# Substitutions in a nanobody against a PemK/MazF family toxin

The starting design is a nanobody (VHH) of 118 residues, modelled against a PemK/MazF family toxin from an Actinomycetes type II toxin-antitoxin system.

Target sequence: MPRYGEIWTVGHPADPEILPRVPHLVISGDLYNDAGLGAIVVEIDPNQLRAPELHQPIPGLGTAMLDRLAWYPQNWLREHVGELPDERHDEITRLVRNLIGNA

Starting design: QVQLQESGGGLVQAGGSLRLSCAGSGRTFSILVMAWFRQAPGKEREFVSSIYWNTGTTVYRDSVKGRFTIARDNAANAVYLQMNSLKPEDTAVYYCAAGTFDSDSYYWGQGTQVTVSS

Predicted structure:
Amino acid sequence: MPRYGEIWTVGHPADPEILPRVPHLVISGDLYNDAGLGAIVVEIDPNQLRAPELHQPIPGLGTAMLDRLAWYPQNWLREHVGELPDERHDEITRLVRNLIGNA
Amino acid sequence: QVQLQESGGGLVQAGGSLRLSCAGSGRTFSILVMAWFRQAPGKEREFVSSIYWNTGTTVYRDSVKGRFTIARDNAANAVYLQMNSLKPEDTAVYYCAAGTFDSDSYYWGQGTQVTVSS
Repeated sequence: MPRYGEIWTVGHPADPEILPRVPHLVISGDLYNDAGLGAIVVEIDPNQLRAPELHQPIPGLGTAMLDRLAWYPQNWLREHVGELPDERHDEITRLVRNLIGNA
Repeated sequence: QVQLQESGGGLVQAGGSLRLSCAGSGRTFSILVMAWFRQAPGKEREFVSSIYWNTGTTVYRDSVKGRFTIARDNAANAVYLQMNSLKPEDTAVYYCAAGTFDSDSYYWGQGTQVTVSS
């Protein structure tokens, strides 16, 4: 089961093993993740983009694009490749929440 | 539950260009990735390129990087593959594929022939 803050490559289950796959940071909570339906993630861009406060560095992997929200079934999370350090969890959560509209 | 139809294949000289299109119908709201694969005679089907549907992020096999571009059609449930600087080794049947949230297998089109002559 994926956990909040884990980093997984995402790709179709039928893709060949050697395909390049894009890493994603899990931002859905563990209660949702444990239901086994899917995960809500943000894309990590290895090439770094220019929009400063929406984009958070992930050393060794690239830049988490907090405005590139996506949902995937859990069997599309192919390889566990890293984790967000615990001390960054509150800030990342706050930044993602600030992107969601508030009426 | 997704049906795919390729078009745009044909005969072209080395160094030329072709643009393949793939139109989807049916449960297209379920699509999470679109991809192109190709199969040359006597060889296994191989990945060419894909696009993550929700972000537009693209992936390419190394041998086509810089020559091929996959893009989503803005107004349709469709993708295209722009193939430039074509080489004889690009000769193959090109297949469009859709990865969906409700199937562990790709949905496949029928394929379109691309032939690159010397």

Numbering runs sequentially along each chain, without an antibody scheme. Every structure and effect described here comes from computer prediction, not measurement.

In CDR1, L32 rests on target P73 and W76, and V33 on target H12 and W76. In CDR2, Y52 meets target Y72, T57 hydrogen-bonds to target E43, and V59 covers target P20. Framework F47 touches target L19. In CDR3, F101 lies against target W71, D104 hydrogen-bonds to target N75, and Y106 spans target H12, A14 and D15. This design is the first lead, and each candidate is built from and compared with the current lead.

## Candidate 1: Y to Q at position 52

The binder's Y52, in CDR2, packs against target Y72. With glutamine there, predicted affinity decreases sharply. No reliable binding arrangement emerges, which suggests that a flexible amide cannot replace the ring's packing here.

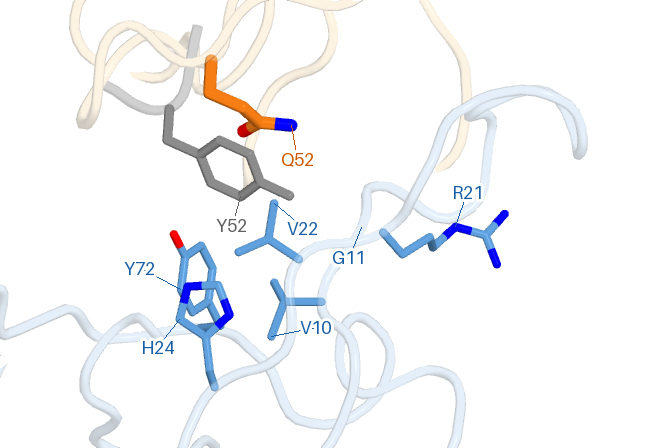
Y to Q at position 52 near target V22, H24 and Y72, with the old side chain gray, the new one orange and target residues blue. Dashes in these pictures mark polar contacts in a single prediction; the text follows the consensus of the predictions, so the two can differ.

## Candidate 2: Y to I at position 52, W to L at 53, T to R at 57

Within CDR2, Y52 contacts target Y72, W53 has no consistent partner, and T57 touches and hydrogen-bonds to target E43. The candidate ranks far lower. Its placement is uncertain, so the three effects cannot be separated.

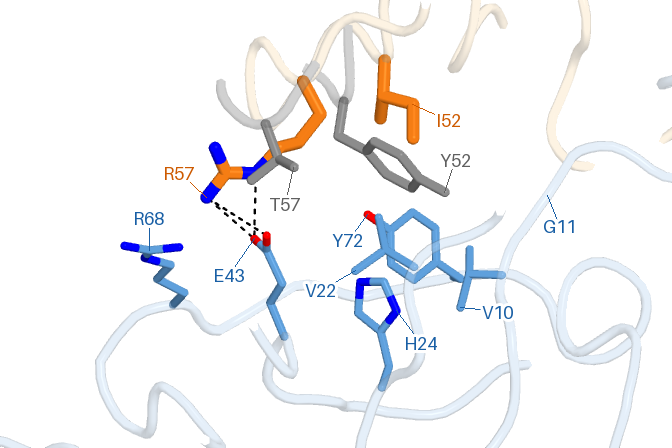
Y to I at position 52 and T to R at 57, with target E43, R68 and Y72.

## Candidate 3: Y to A at position 52, N to R at 54, F to Y at 101

Y52 leans on target Y72, N54 grazes target A70 and W71, and CDR3's F101 rests on target W71. Predicted affinity decreases steeply, and the model finds no dependable complex. Losing the ring at 52 may again matter, though the other substitutions could contribute.

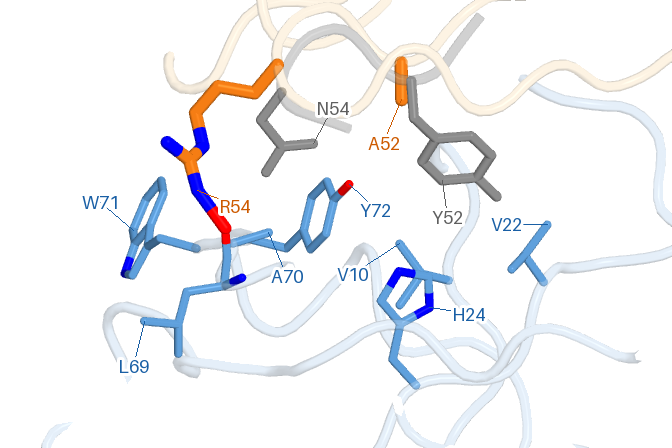
Y to A at position 52 and N to R at 54, with target A70, W71 and Y72.

## Candidate 4: F to W at position 101

F101 is CDR3's contact with target W71. The tryptophan version ranks higher and becomes the current lead. W101 keeps the same partner, and its larger ring system probably covers more of it. T57 stops packing on target E43 but retains its hydrogen bond.

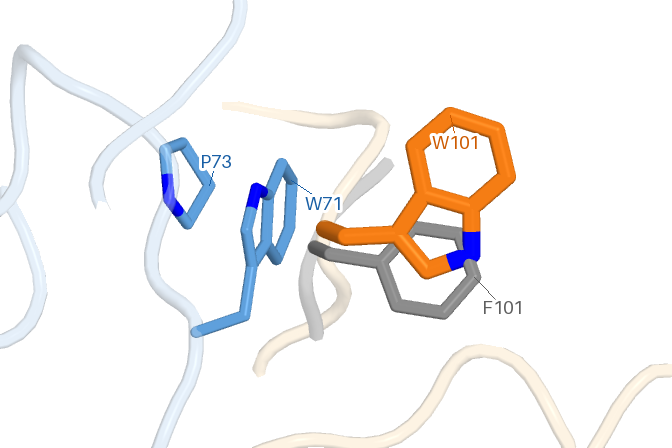
F to W at position 101, with target W71 and P73.

## Candidate 5: T to S at position 57, W to F at 101, D to T at 102

T57 hydrogen-bonds to target E43, W101 lies on target W71, and D102 in CDR3 has no regular contact. A large decrease in predicted affinity follows, with no trustworthy pose. Undoing the tryptophan plausibly accounts for part of it, but no substitution is isolated.

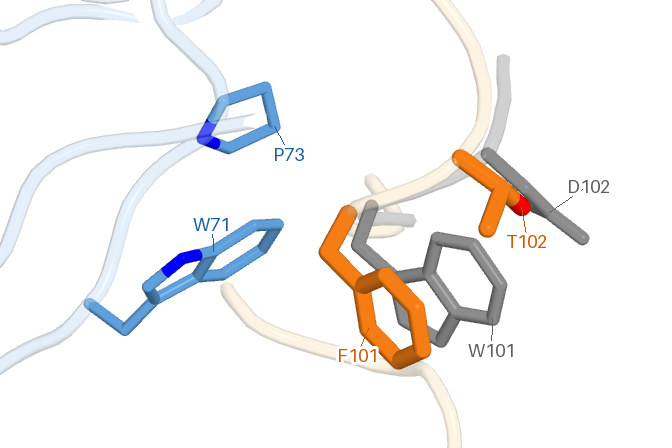
W to F at position 101 and D to T at 102, overlaid on the earlier design's pose, with target W71 and P73.

## Candidate 6: L to I at position 32

In CDR1, L32 sits against target P73 and W76. Its isomer ranks much lower. I32 keeps target W76 but trades P73 for Y72. Branching closer to the backbone may fit poorly in this particular pose.

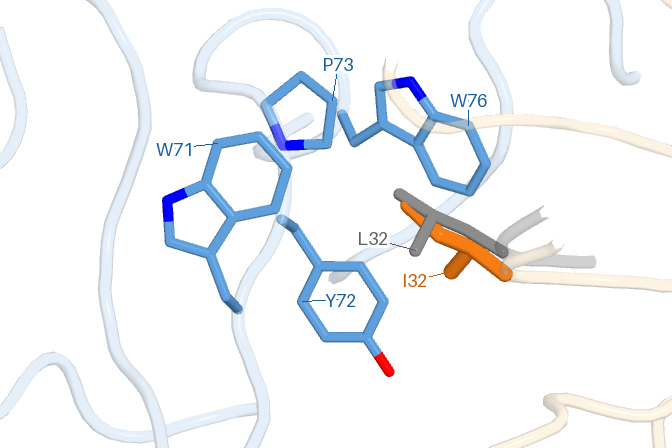
L to I at position 32, with target Y72, P73 and W76.

## Candidate 7: Y to I at position 52, T to R at 57, Y to L at 106

In the current lead, Y52 touches target Y72 and W76 and hydrogen-bonds to the backbone of target H12. T57 hydrogen-bonds to target E43. Y106 covers target H12, A14 and D15, with a hydrogen bond to D15. Predicted affinity increases, and all three substitutions carry forward.

The nanobody repositions. I52 and R57 pack on target P20, R57 forms a salt bridge with target E43, and L106 retains target H12 and A14. V33 exchanges target H12 for I18 and L19, F37 reaches target D15, and F47 leaves target P16 and L19. The charge pair and new hydrophobic packing probably offset the lost hydrogen bonds. Candidate 2 also had I52 and R57, so their value appears to depend on the residues at 53, 101 or 106.

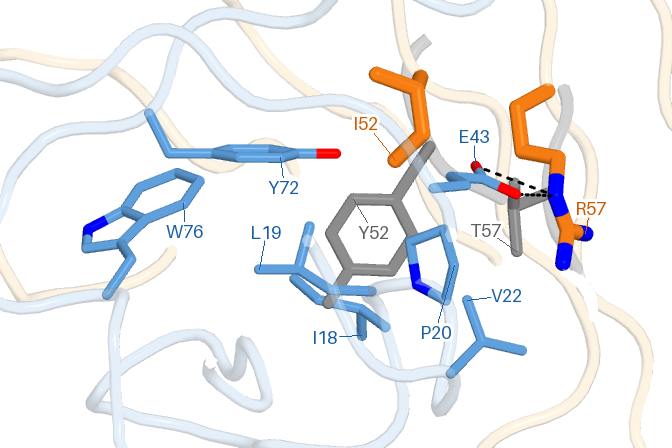
Y to I at position 52 and T to R at 57, with target P20, E43 and Y72.

## Candidate 8: L to Y at position 32, T to W at 55, R to Y at 57

L32 now contacts target W71, P73 and W76. In CDR2, T55 rests on target A70 and R57 pairs with target E43. This combination ranks far below the current lead and cannot be placed with confidence. Crowding by three large rings and loss of the salt bridge are both plausible causes.

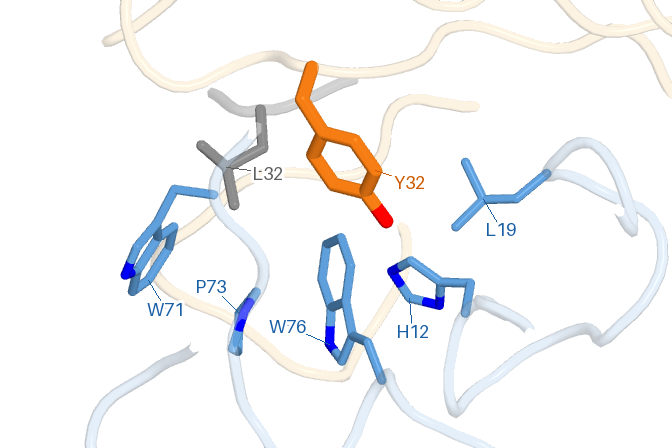
L to Y at position 32, with target W71, P73 and W76.

## Candidate 9: L to I at position 32, V to A at 33, I to Y at 52

L32 packs on target W71, P73 and W76, V33 on target I18, L19 and W76, and I52 on target P20. Predicted affinity decreases greatly, leaving the binding geometry unresolved. Alanine may leave a gap, and tyrosine may no longer suit the shifted pose.

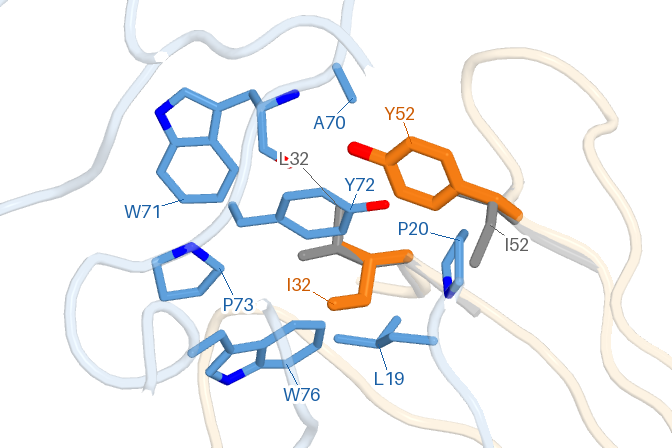
I to Y at position 52 and L to I at 32, overlaid on the earlier design's pose, with target P20, Y72 and W76.

## Candidate 10: R to K at position 57

R57 lies along target P20 and makes the salt bridge to target E43. Lysine ranks lower. K57 keeps both interactions, and I52 gains target L19, but the lysine's charge sits near the positive target R68. Repulsion there may explain the loss.

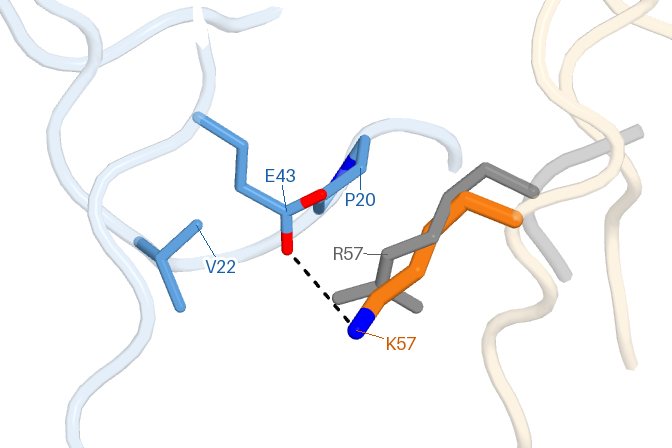
R to K at position 57, with target P20, V22 and E43.

## Candidate 11: L to E at position 32, R to Y at 57, L to R at 106

L32 touches target W71, P73 and W76, R57 meets target P20 and E43, and L106 covers target H12 and A14. The result is a steep decrease in predicted affinity, without a convincing complex. Placing charges at two packing sites while removing the salt bridge is probably costly.

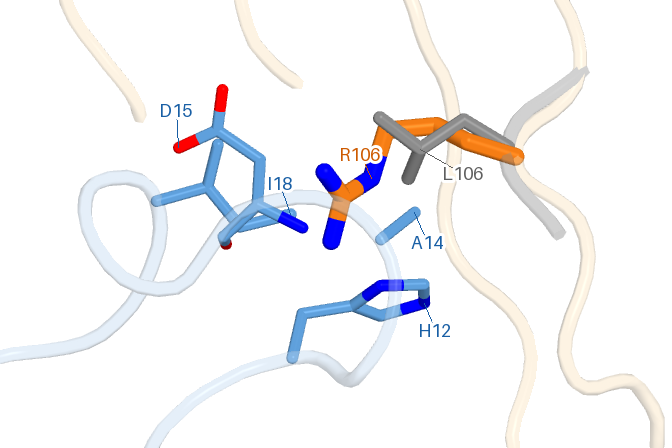
L to R at position 106, overlaid on the earlier design's pose, with target H12, A14 and D15.

## Candidate 12: G to Y at position 99

G99, in CDR3, only brushes target H12. The candidate ranks much lower. Y99 reaches target H12, D15, I18 and W76 and hydrogen-bonds to D15, but the pose moves. V33 loses target L19, R57 loses target P20, and D104 loses target P13. The ring seems to make its contacts by displacing others.

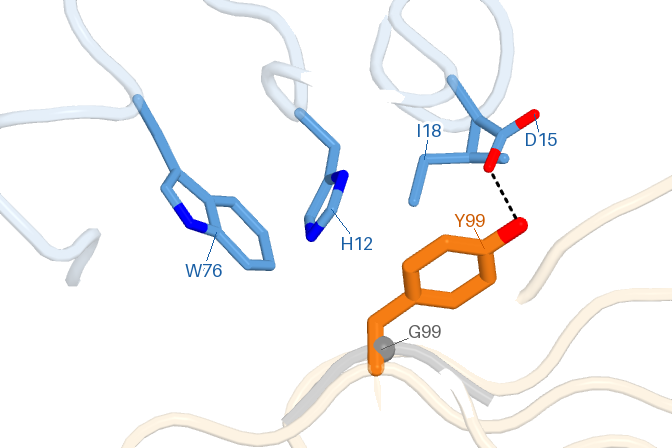
G to Y at position 99, with target H12, D15, I18 and W76.

## Candidate 13: L to Y at position 32, T to I at 55, G to I at 99

L32 rests on target W71, P73 and W76, T55 meets target A70, and G99 skims target H12. Predicted affinity decreases heavily. Y32 contacts target Y72 and W76 and hydrogen-bonds to the W71 backbone, while I55 just reaches target L69. I99 packs on target H12, I18 and W76, and V33 loses target L19 and W76. Bulk at 99 may again be pushing V33 away.

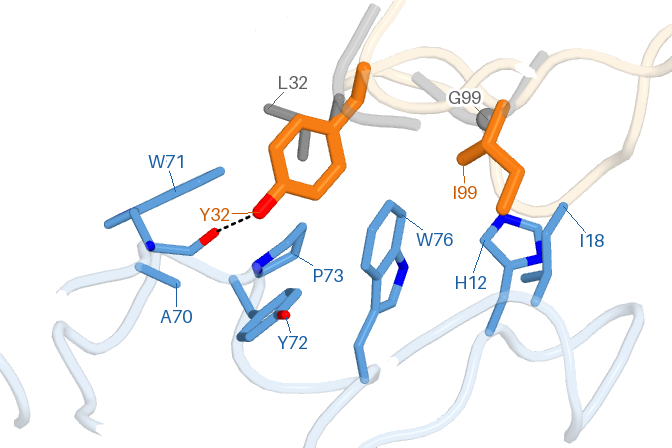
L to Y at position 32 and G to I at 99, with target H12, I18 and W76.

## Candidate 14: L to H at position 32, S to V at 50, T to A at 55

L32 contacts target W71, P73 and W76, and T55 target A70. CDR2's S50 touches target I18 and hydrogen-bonds to its backbone. The trio ranks far lower and yields no reliable pose. Valine cannot make the serine's hydrogen bond, one possible cause among the three changes.

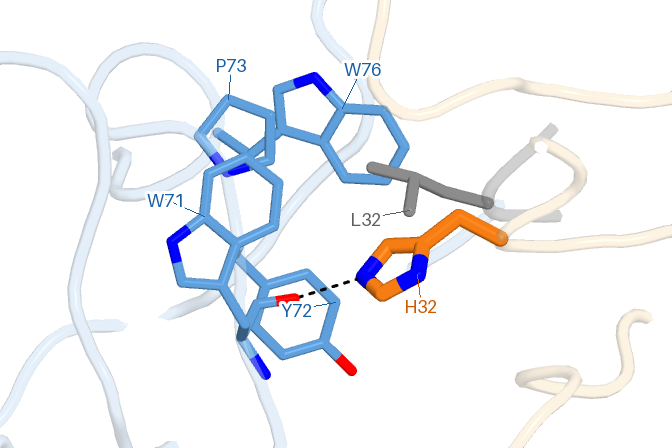
L to H at position 32, with target W71, P73 and W76.

## Candidate 15: F to D at position 29, L to I at 32, W to L at 53

F29 in CDR1 and W53 in CDR2 have no persistent contacts, while L32 packs on target W71, P73 and W76. Predicted affinity increases, making this the current lead. I32 keeps all three partners and adds target Y72, whereas D29 and L53 make no lasting contact. Isoleucine alone ranked much lower in candidate 6, so the shifted pose or the accompanying substitutions may be what accommodates it.

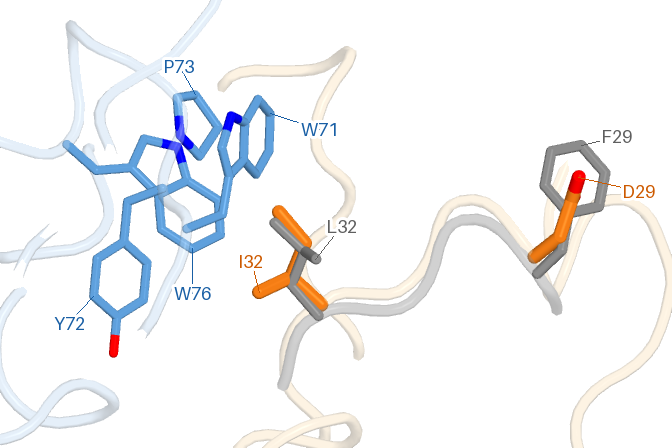
L to I at position 32 and F to D at 29, with target W71, Y72, P73 and W76.

## Candidate 16: S to I at position 105

S105, in CDR3, lightly touches target H12 and A14. With isoleucine, predicted affinity decreases sharply. I105 only grazes target H12, while I32 loses target W71 and Y72 and V33 loses target L19. The contacts do not explain how the disturbance reaches CDR1.

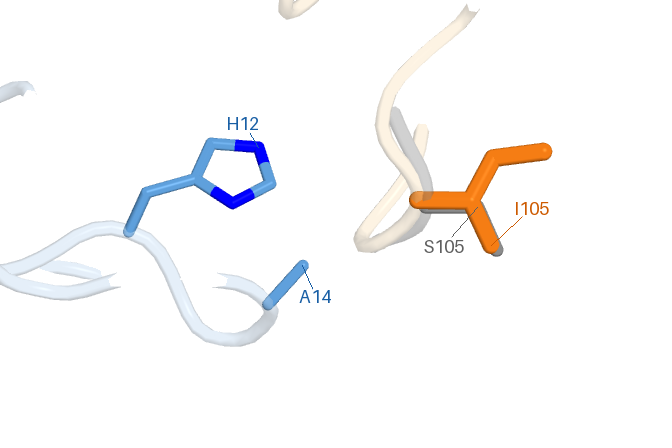
S to I at position 105, with target H12 and A14.

## The final design and what the predictions favor

Candidate 15 is the best overall, ranking far above the start with a confidently predicted interface. It carries D29, I32, I52, L53, R57, W101 and L106.

Final design: QVQLQESGGGLVQAGGSLRLSCAGSGRTDSIIVMAWFRQAPGKEREFVSSIILNTGRTVYRDSVKGRFTIARDNAANAVYLQMNSLKPEDTAVYYCAAGTWDSDSLYWGQGTQVTVSS

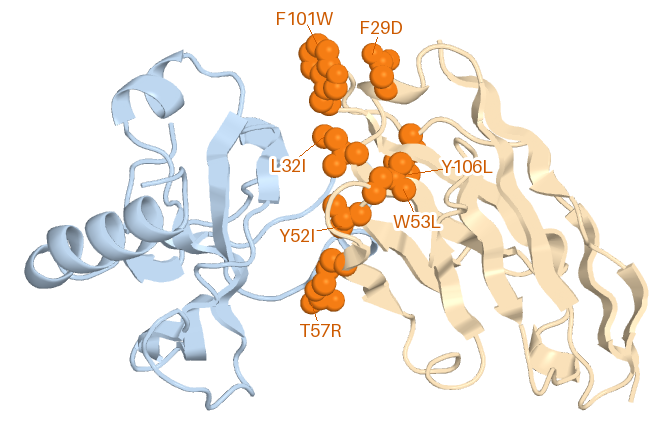
The final complex, target pale blue and binder pale orange, with side chains that differ from the start as orange spheres.

The predictions favor hydrophobic coverage of two target patches. On the target's W71 to W76 patch, position 32 suits leucine or isoleucine, depending on context, and 101 prefers tryptophan to phenylalanine. The target's I18 to P20 patch is covered by the binder's V33, A35, F37, F47, I52 and V59. At the margins, L106 packs on target H12 and A14, and T55 on target A70.

Polar contacts complete the modelled interface: arginine rather than lysine at 57 for target E43, S50 for the target I18 backbone, and D104 for target N75.

The predictions argue against bulk at 99, isoleucine at 105 and, from combined substitutions only, aromatic or charged residues at 32. Extra contacts appear to help only when existing packing survives, and a substitution that ranks lower in one setting can belong to a higher-ranking design in another.